The starting design is a 67-residue minibinder with three helices, modelled against a HIT domain-containing protein from the TACK group.

Target sequence: MLNETCPFCKIASGKAEGSIIYEDDTILAFMDLIPARVGHALVIPREHYENIYEIPEEVLAKVAIAVKRVSVALKKTFGMEGVKIIQLNGRTAGQVVFHIHFHVIPIVSSSGVEIGHFGRVKTRRSELDKTAQKIRENL

Starting binder sequence: GEEEEINEEALEEMLEIAEKIYEEAGPGADKPDVKTVVYMAVEDSGKYSEDEIDAAMDVVIEIIENN

Modelled complex:
């Protein structure tokens, strides 16, 4: 079920622009609009489930596999030393968009990037589309 | 464009949205999510160009990351 006020549902339905990395009937992976790092991706179920408690296990398993595939593609694309995978459940854990999503954030250098401190890499939609294409080529 | 001027109306609207999010979610709110919600809400309004939103967003991000 799609939620018309959810930003990720808008992207999944095509009502908002997304720089798509991967999509199928169940899964959508796309570039974060305001990336914390070059290559910062999001992986979501297309259906609207708020959190880890609501998402069906079979859907969650597919999301987890997609997270792995995107992470491997990011490593091939950027040569990163590490990757942060972050998924939050509930307001008290910091969740703001109530459509379950996995941030996949390449960490190219070992400089001290802390949980909760992100920043922004300045980018435009056209650059996000190019980055998404590079990642797709390495899936 | 390449203009550095900040659209004050866009900035004020974006900060108001961010403030409401932090009121509901608290200081531990996922900052990437906050940025996305703020950006898309203002983009969806149709009031401002991409360049105006991007420039204002830089100021919003600085505020968010330092609080």
């Amino acid at each position: 079920m799609l939620n018309e006020t959810c930003p990720f549902c808008k992207i999944a339905s095509g009502k908002a622009e997304g720089s798509i990395i991967y999509e199928d009937d169940t899964i959508l992976a796309f570039m974060d609009l305001i990336p914390a790092r070059v290559g910062h991706a999001l992986v979501i179920p297309r259906e609207h489930y708020e959190n880890i408690y609501e998402i069906p296990e079979e859907v969650l398993a597919k999301v987890a596999i997609a997270v792995k595939r995107v992470s491997v593609a990011l490593k091939k694309t950027f040569g990163m030393e590490g990757v942060k995978i972050i998924q939050l459940n509930g307001r008290t854990a910091g969740q703001v968009v109530f459509h379950i999503h996995f941030h996949v954030i390449p960490i190219v250098s070992s400089s001290g990037v802390e949980i909760g401190h992100f920043g922004r890499v300045k980018t435009r939609r056209s650059e996000l589309d190019k980055t998404a294409q590079k990642i797709r080529e390495n899936l | 464009g390449e203009e550095e001027e900040i659209n004050e109306e866009a900035l004020e609207e974006m900060l108001e949205i961010a403030e409401k999010i932090y009121e509901e979610a608290g200081p531990g709110a996922d900052k990437p999510d906050v940025k996305t919600v703020v950006y898309m809400a203002v983009e969806d309004s149709g009031k401002y160009s991409e360049d105006e939103i991007d420039a204002a967003m830089d100021v919003v991000i600085e505020i968010i990351e330092n609080n």

The binder's second helix supplies much of the interface. Its Pro32 and Asp33 sit among the target's His40, His101 and His103, while its Tyr39 and Met40 cover the target's nonpolar Pro7, Ile11, Leu33 and Ile34. The third helix presents acidic side chains to the target's basic Arg120, Lys122 and Arg124. The first helix and the following loop lie along target Leu88, Arg91, Gly94 and Val96.

All structures and effects described here come from computation, with no experimental measurement. Each trial mutates the best design so far, called the baseline, and is compared with it.

Trial 1 makes I61M in the third helix, and the predicted effect is negative. Binder Ile61 rests against target Arg120, and its branched side chain may fit there better than a flexible methionine. The mutant cannot be placed reliably, so its contacts are unknown.

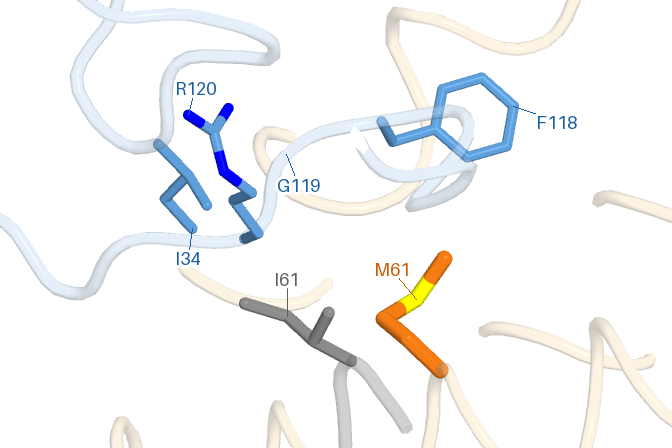
I61M near target Ile34 and Arg120, with the old side chain in gray, the new one in orange and target residues in blue. These views use one predicted model apiece and draw its polar contacts as dashes; the text counts only contacts that most of the models share.

Trial 2, K35Q in the second helix, performs about like the baseline. Binder Lys35 touches target Ile34 and hydrogen-bonds to the Gly119 backbone, whereas glutamine bonds to target Arg120, which loses its salt bridge with binder Asp54. The exchange appears even, and Lys35 stays.

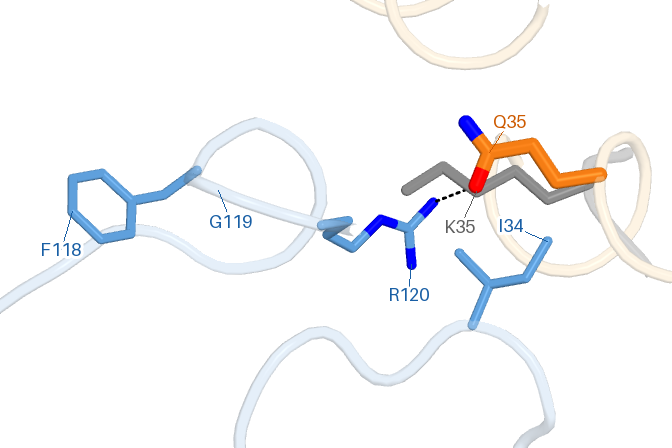
K35Q beside target Ile34, Gly119 and Arg120.

Trial 3 introduces D33Y, which underperforms in silico. Binder Asp33 hydrogen-bonds to target His101 and His103 and to the backbone of Val96 and Val97. No dependable structure emerges for the mutant, but a bulky, neutral ring is unlikely to replace a small carboxylate in such a network.

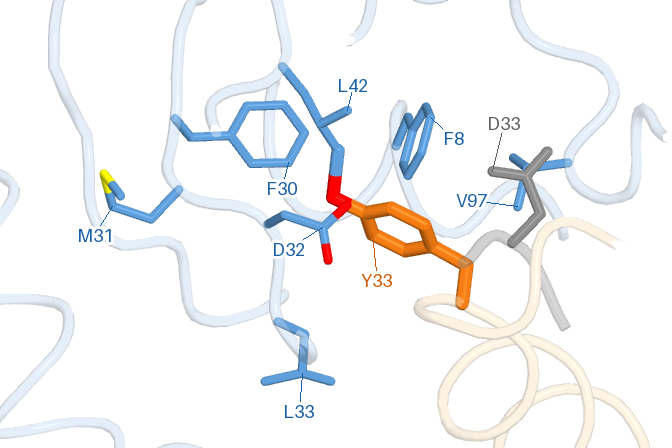
D33Y with target Phe8, Phe30, Leu42 and Val97.

In trial 4, P32M outperforms the baseline in silico. Methionine keeps the proline's contacts with target His40, His103 and Phe118 and also reaches Ile105, suggesting that the longer nonpolar chain fills space left empty before. Elsewhere, binder Glu50 gains a hydrogen bond to the backbone of target Arg125. P32M is carried forward.

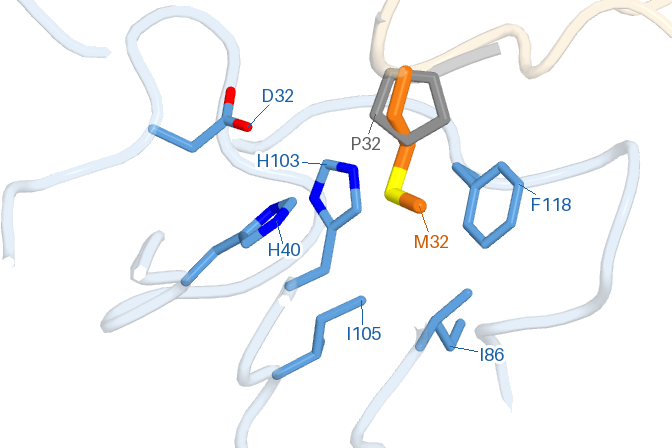
P32M among target His40, His103, Ile105 and Phe118.

Trial 5 tests D30F, with an essentially neutral predicted effect. In the loop before the second helix, binder Asp30 touches target Leu88 and bonds backbone to backbone with Gly94. Phenylalanine keeps both contacts and adds target Ile86, His103 and Phe118. However, binder Met32 loses target His103, and binder Asp33 loses its bonds to the target backbone. The new packing seems to come at its neighbors' expense, and the mutation is dropped.

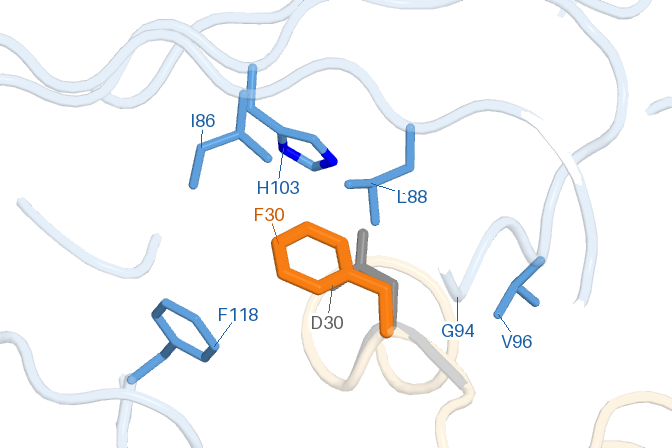
D30F near target Ile86, Leu88, His103 and Phe118.

With T36M, in trial 6, the design is expected to be a stronger binder. Thr36, on the binder's second helix, only grazes target Phe8 and Asp32, while methionine settles against both and against target Leu33 and Leu42. As at binder position 32, a longer side chain probably buries nonpolar surface that was out of reach. T36M joins the baseline.

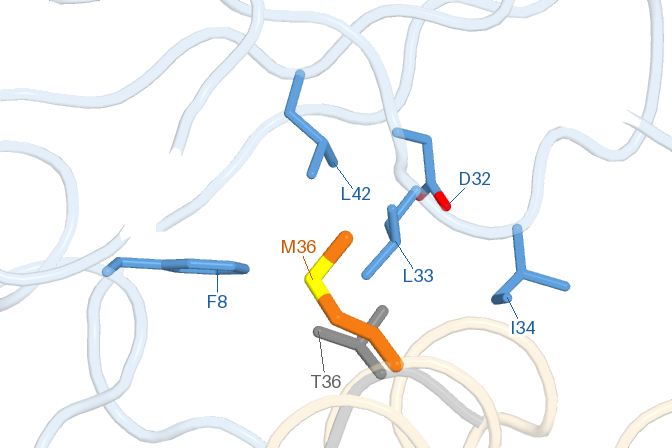
T36M with target Phe8, Asp32, Leu33 and Leu42.

Trial 7 combines D30R, E43D and E50Q, and the predicted effect is strongly negative. In the baseline, binder Asp30 hydrogen-bonds to target His103, and binder Glu43 and Glu50 form salt bridges with target Arg125 and Arg124, respectively. Losing negative charge near these partners may hurt, but the mutant's placement is uncertain and no single mutation can be blamed.

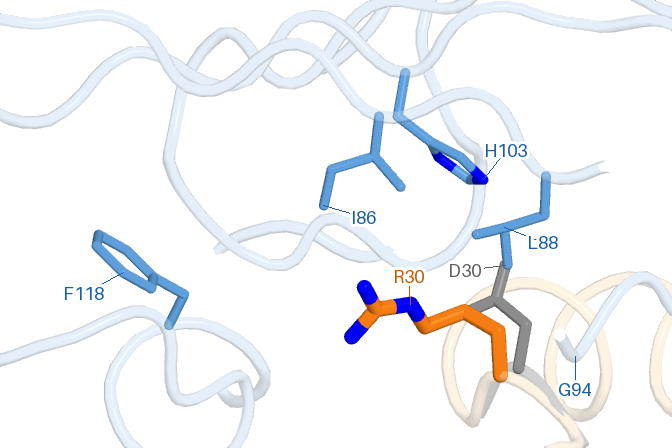
D30R near target Leu88, Gly94 and His103.

Trial 8 pairs G28D with D54N and comes out roughly level with the baseline. Binder loop position 28 only brushes target Gly94 with either residue. On the third helix, asparagine gives up the salt bridges from binder Asp54 to target Arg120 and Lys122. Those bridges may be worth little, as is common where water competes for charged groups. Neither mutation is retained from this trial.

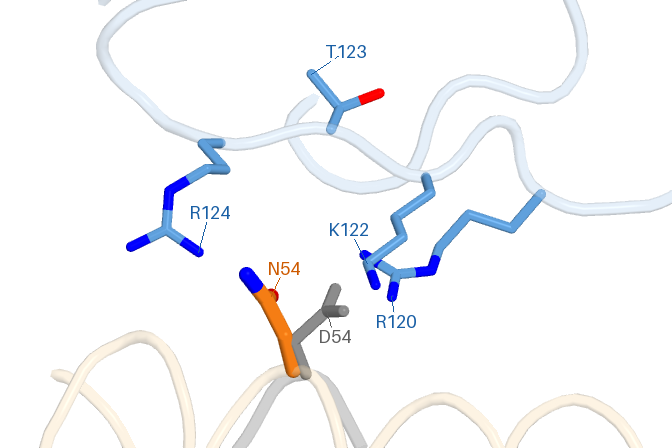
D54N beside target Arg120, Lys122, Thr123 and Arg124.

Trial 9 brings together E24R, G28D and E65D, and the predicted effect is positive. Binder positions 24 and 28 remain at the fringe, near target Arg91 and Gly94. Shortening binder Glu65 keeps a hydrogen bond to the target's Gly119 backbone but gives up His117 and Phe118, while binder Ile61 gains contact with target Ile34. These contacts do not readily explain the gain, and all three mutations enter the baseline as a group.

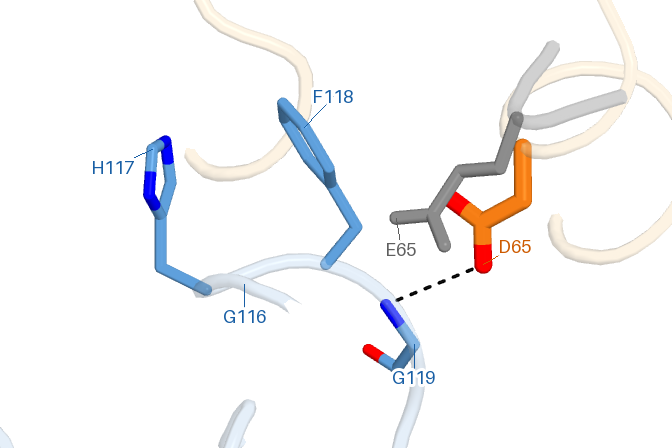
E65D alongside target Gly116, His117, Phe118 and Gly119.

In trial 10, M32I with Y39D is expected to give a much weaker binder. Binder Met32 reaches target His40, His103 and Ile105, and binder Tyr39 covers target Leu33 and Ile34. The mutant yields no trustworthy arrangement. Isoleucine may be too short and branched for its pocket, and aspartate would put a charge against nonpolar surface, so either could be responsible.

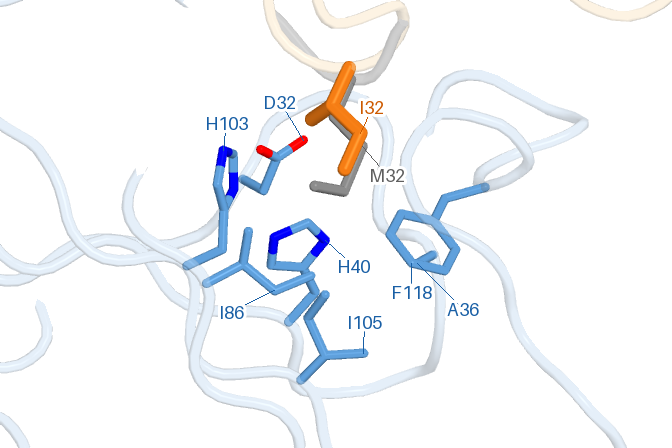
M32I among target His40, His103, Ile105 and Phe118.

Trial 11 makes D44E and D54N, and the pair outperforms the baseline in silico. Glutamate at binder position 44 preserves the salt bridge to target Lys10, while binder Asn54 again forfeits those to target Arg120 and Lys122. The longer acid may meet Lys10 more comfortably, but the contacts show no clear gain, and neither mutation is tested alone. Both are carried forward.

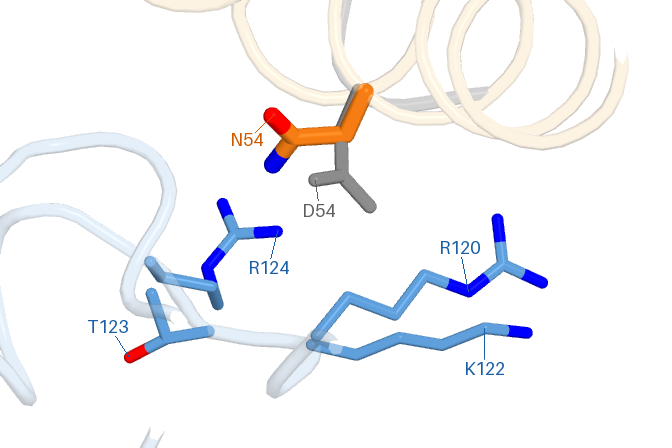
D54N with target Arg120, Lys122, Thr123 and Arg124.

Trial 12, D30S plus E43A, has a negative predicted effect. Serine keeps the backbone bond to target Gly94 but no longer touches Leu88. Alanine removes a salt bridge to target Arg125, along with a close approach to the like-charged target Glu17. The lost contacts apparently outweigh any relief from repulsion.

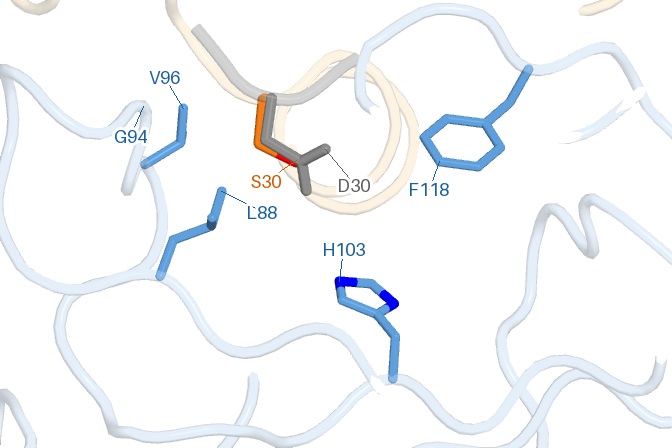
D30S near target Leu88, Gly94 and Val96.

Trial 13 introduces M32Q, which underperforms by a wide margin in silico. Glutamine still touches target His40, His103 and Phe118 and even hydrogen-bonds to the Ile34 backbone, but it loses Ile105, and binder Asp33 no longer packs against target His101. Since glutamine and methionine are similar in size, polarity is the likely problem: a new hydrogen bond need not repay the cost of taking an amide out of water.

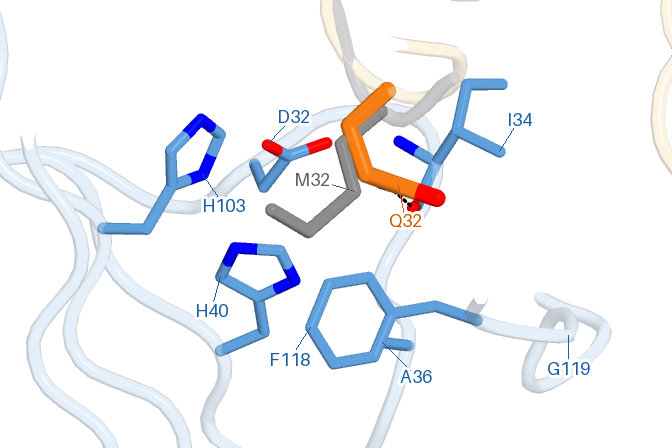
M32Q among target Ile34, His40, His103 and Phe118.

Trial 14 combines D33V and N54F, giving what is expected to be a weaker binder. Valine stays against target Val96 and Val97, but its side chain cannot hydrogen-bond to His101 or His103. Phenylalanine adds packing along target Lys122, Thr123 and Arg124. A plausible reading is that this extra surface cannot make up for the lost histidine bonds.

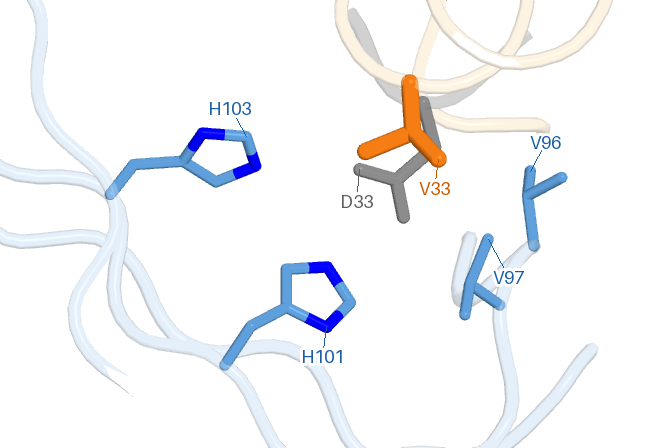
D33V with target Val96, Val97, His101 and His103.

For trial 15, the mutations are D33H, Y39K and D51Y, and the predicted effect is sharply negative. They replace the binder's partner for target His101 and His103, its aromatic cover over target Leu33 and Ile34, and an acid paired with target Arg124. The resulting complex is too uncertain to show which change matters most.

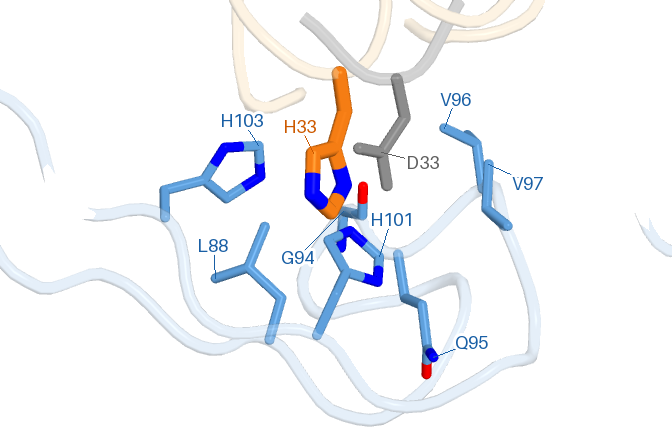
D33H near target Val96, Val97, His101 and His103.

Trial 16 tests A25R with D33E, and the design falls far short of the baseline in silico. On the first helix, arginine keeps the alanine's contact with target Arg91 and adds Phe98. Glutamate at binder position 33 bonds to target His101 and the Val96 and Val97 backbone but loses His103. Binder Met32, Met36 and Met40 each shed some packing too. The longer acid may push the second helix out of position, although A25R could also contribute.

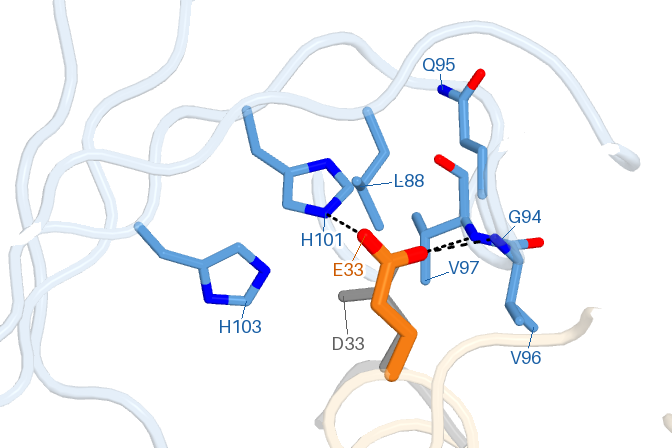
D33E with target Leu88, Gln95, Val96, His101 and His103.

Trial 17 makes E50D, and the expected result is a weaker binder. From the third helix, binder Glu50 lies along target Arg124, forms a salt bridge with it and hydrogen-bonds to the Arg125 backbone. Aspartate carries the same charge but scarcely reaches Arg124, so length appears to matter here.

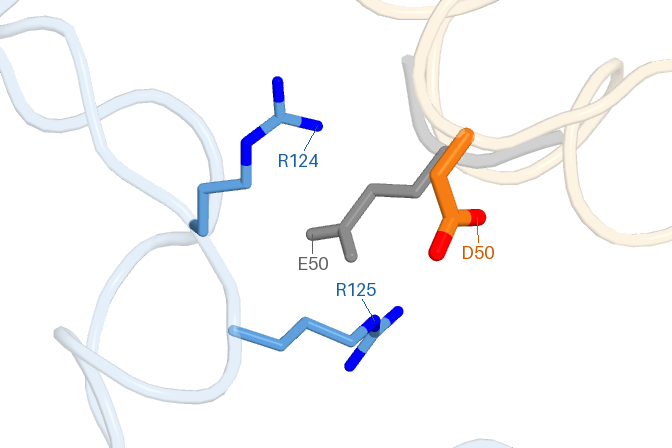
E50D beside target Arg124 and Arg125.

In trial 18, E43D leaves the prediction about where it was. The shorter acid has no lasting contact with the target, losing both the salt bridge to Arg125 and the proximity to Glu17. Attraction and repulsion may roughly cancel at this spot, and the baseline keeps its Glu43.

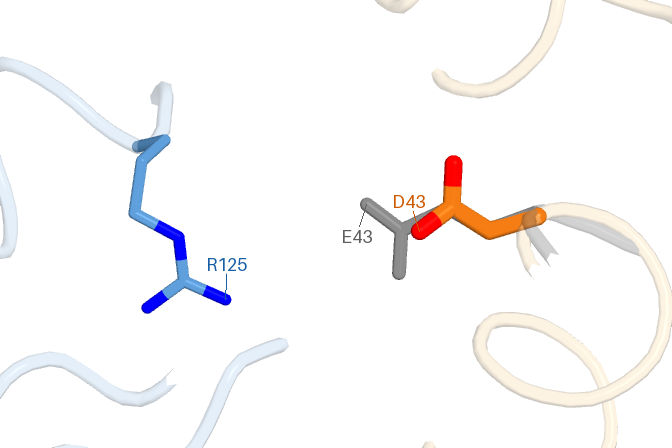
E43D near target Arg125.

Trial 19 changes the second helix with M40Y, E43W and E44Q, and underperforms heavily in silico. Tyrosine retains the methionine's contacts with target Pro7, Ile11 and Leu33 and adds Ala16. Tryptophan lies against target Arg125 and glutamine against Ala16, but the salt bridges to Arg125 and Lys10 are gone. Lost charge pairing or crowding by the large rings could account for the result.

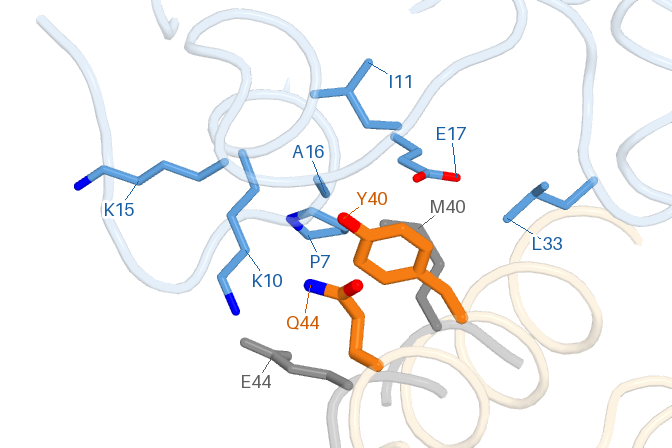
M40Y and E44Q with target Pro7, Lys10, Ile11, Ala16 and Leu33.

The best design overall is the baseline from trial 11, carrying E24R, G28D, P32M, T36M, D44E, D54N and E65D. It far outperforms the starting design in silico, and its interface is predicted with confidence.

Final binder sequence: GEEEEINEEALEEMLEIAEKIYERAGPDADKMDVKMVVYMAVEESGKYSEDEINAAMDVVIEIIDNN

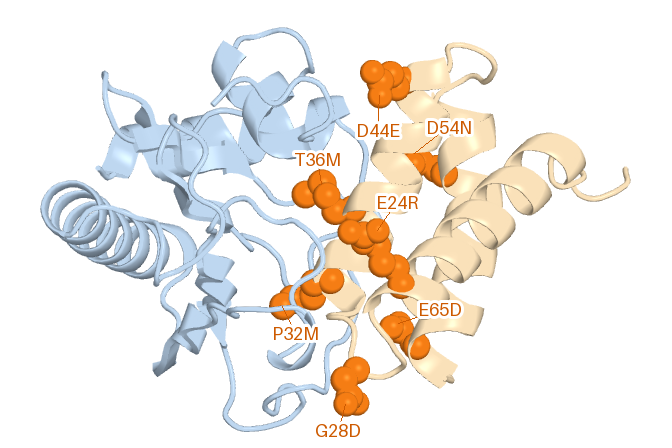
The final complex, with the target in pale blue, the binder in pale orange and side chains that differ from the start as orange spheres.

Against this target, the predictions favor a second helix that combines long nonpolar side chains with a small polar anchor. Methionine at binder positions 32 and 36 has the clearest support, since each helps on its own, the first reaching target Ile105 and the second lying against target Phe8 and Leu33. Between them, binder Asp33 bonds to target His101 and His103, and every design that replaces it fares worse, even with glutamate. Binder Tyr39 and Met40 extend the nonpolar cover, though they are changed only alongside other residues.

Around this core, the predictions favor acids that reach the target's basic residues, most clearly binder Glu50 at target Arg124. The best design also pairs binder Glu44, Asp51 and Asp58 with target Lys10, Arg124 and Lys122, respectively, and keeps binder Ile61 against target Arg120. Binder positions 30, 35, 43 and 54 tolerate at least some change. The predictions argue against a polar side chain at binder position 32, any of the tested replacements for Asp33, a shorter acid at 50, methionine at 61 and, less certainly, a charge at 39.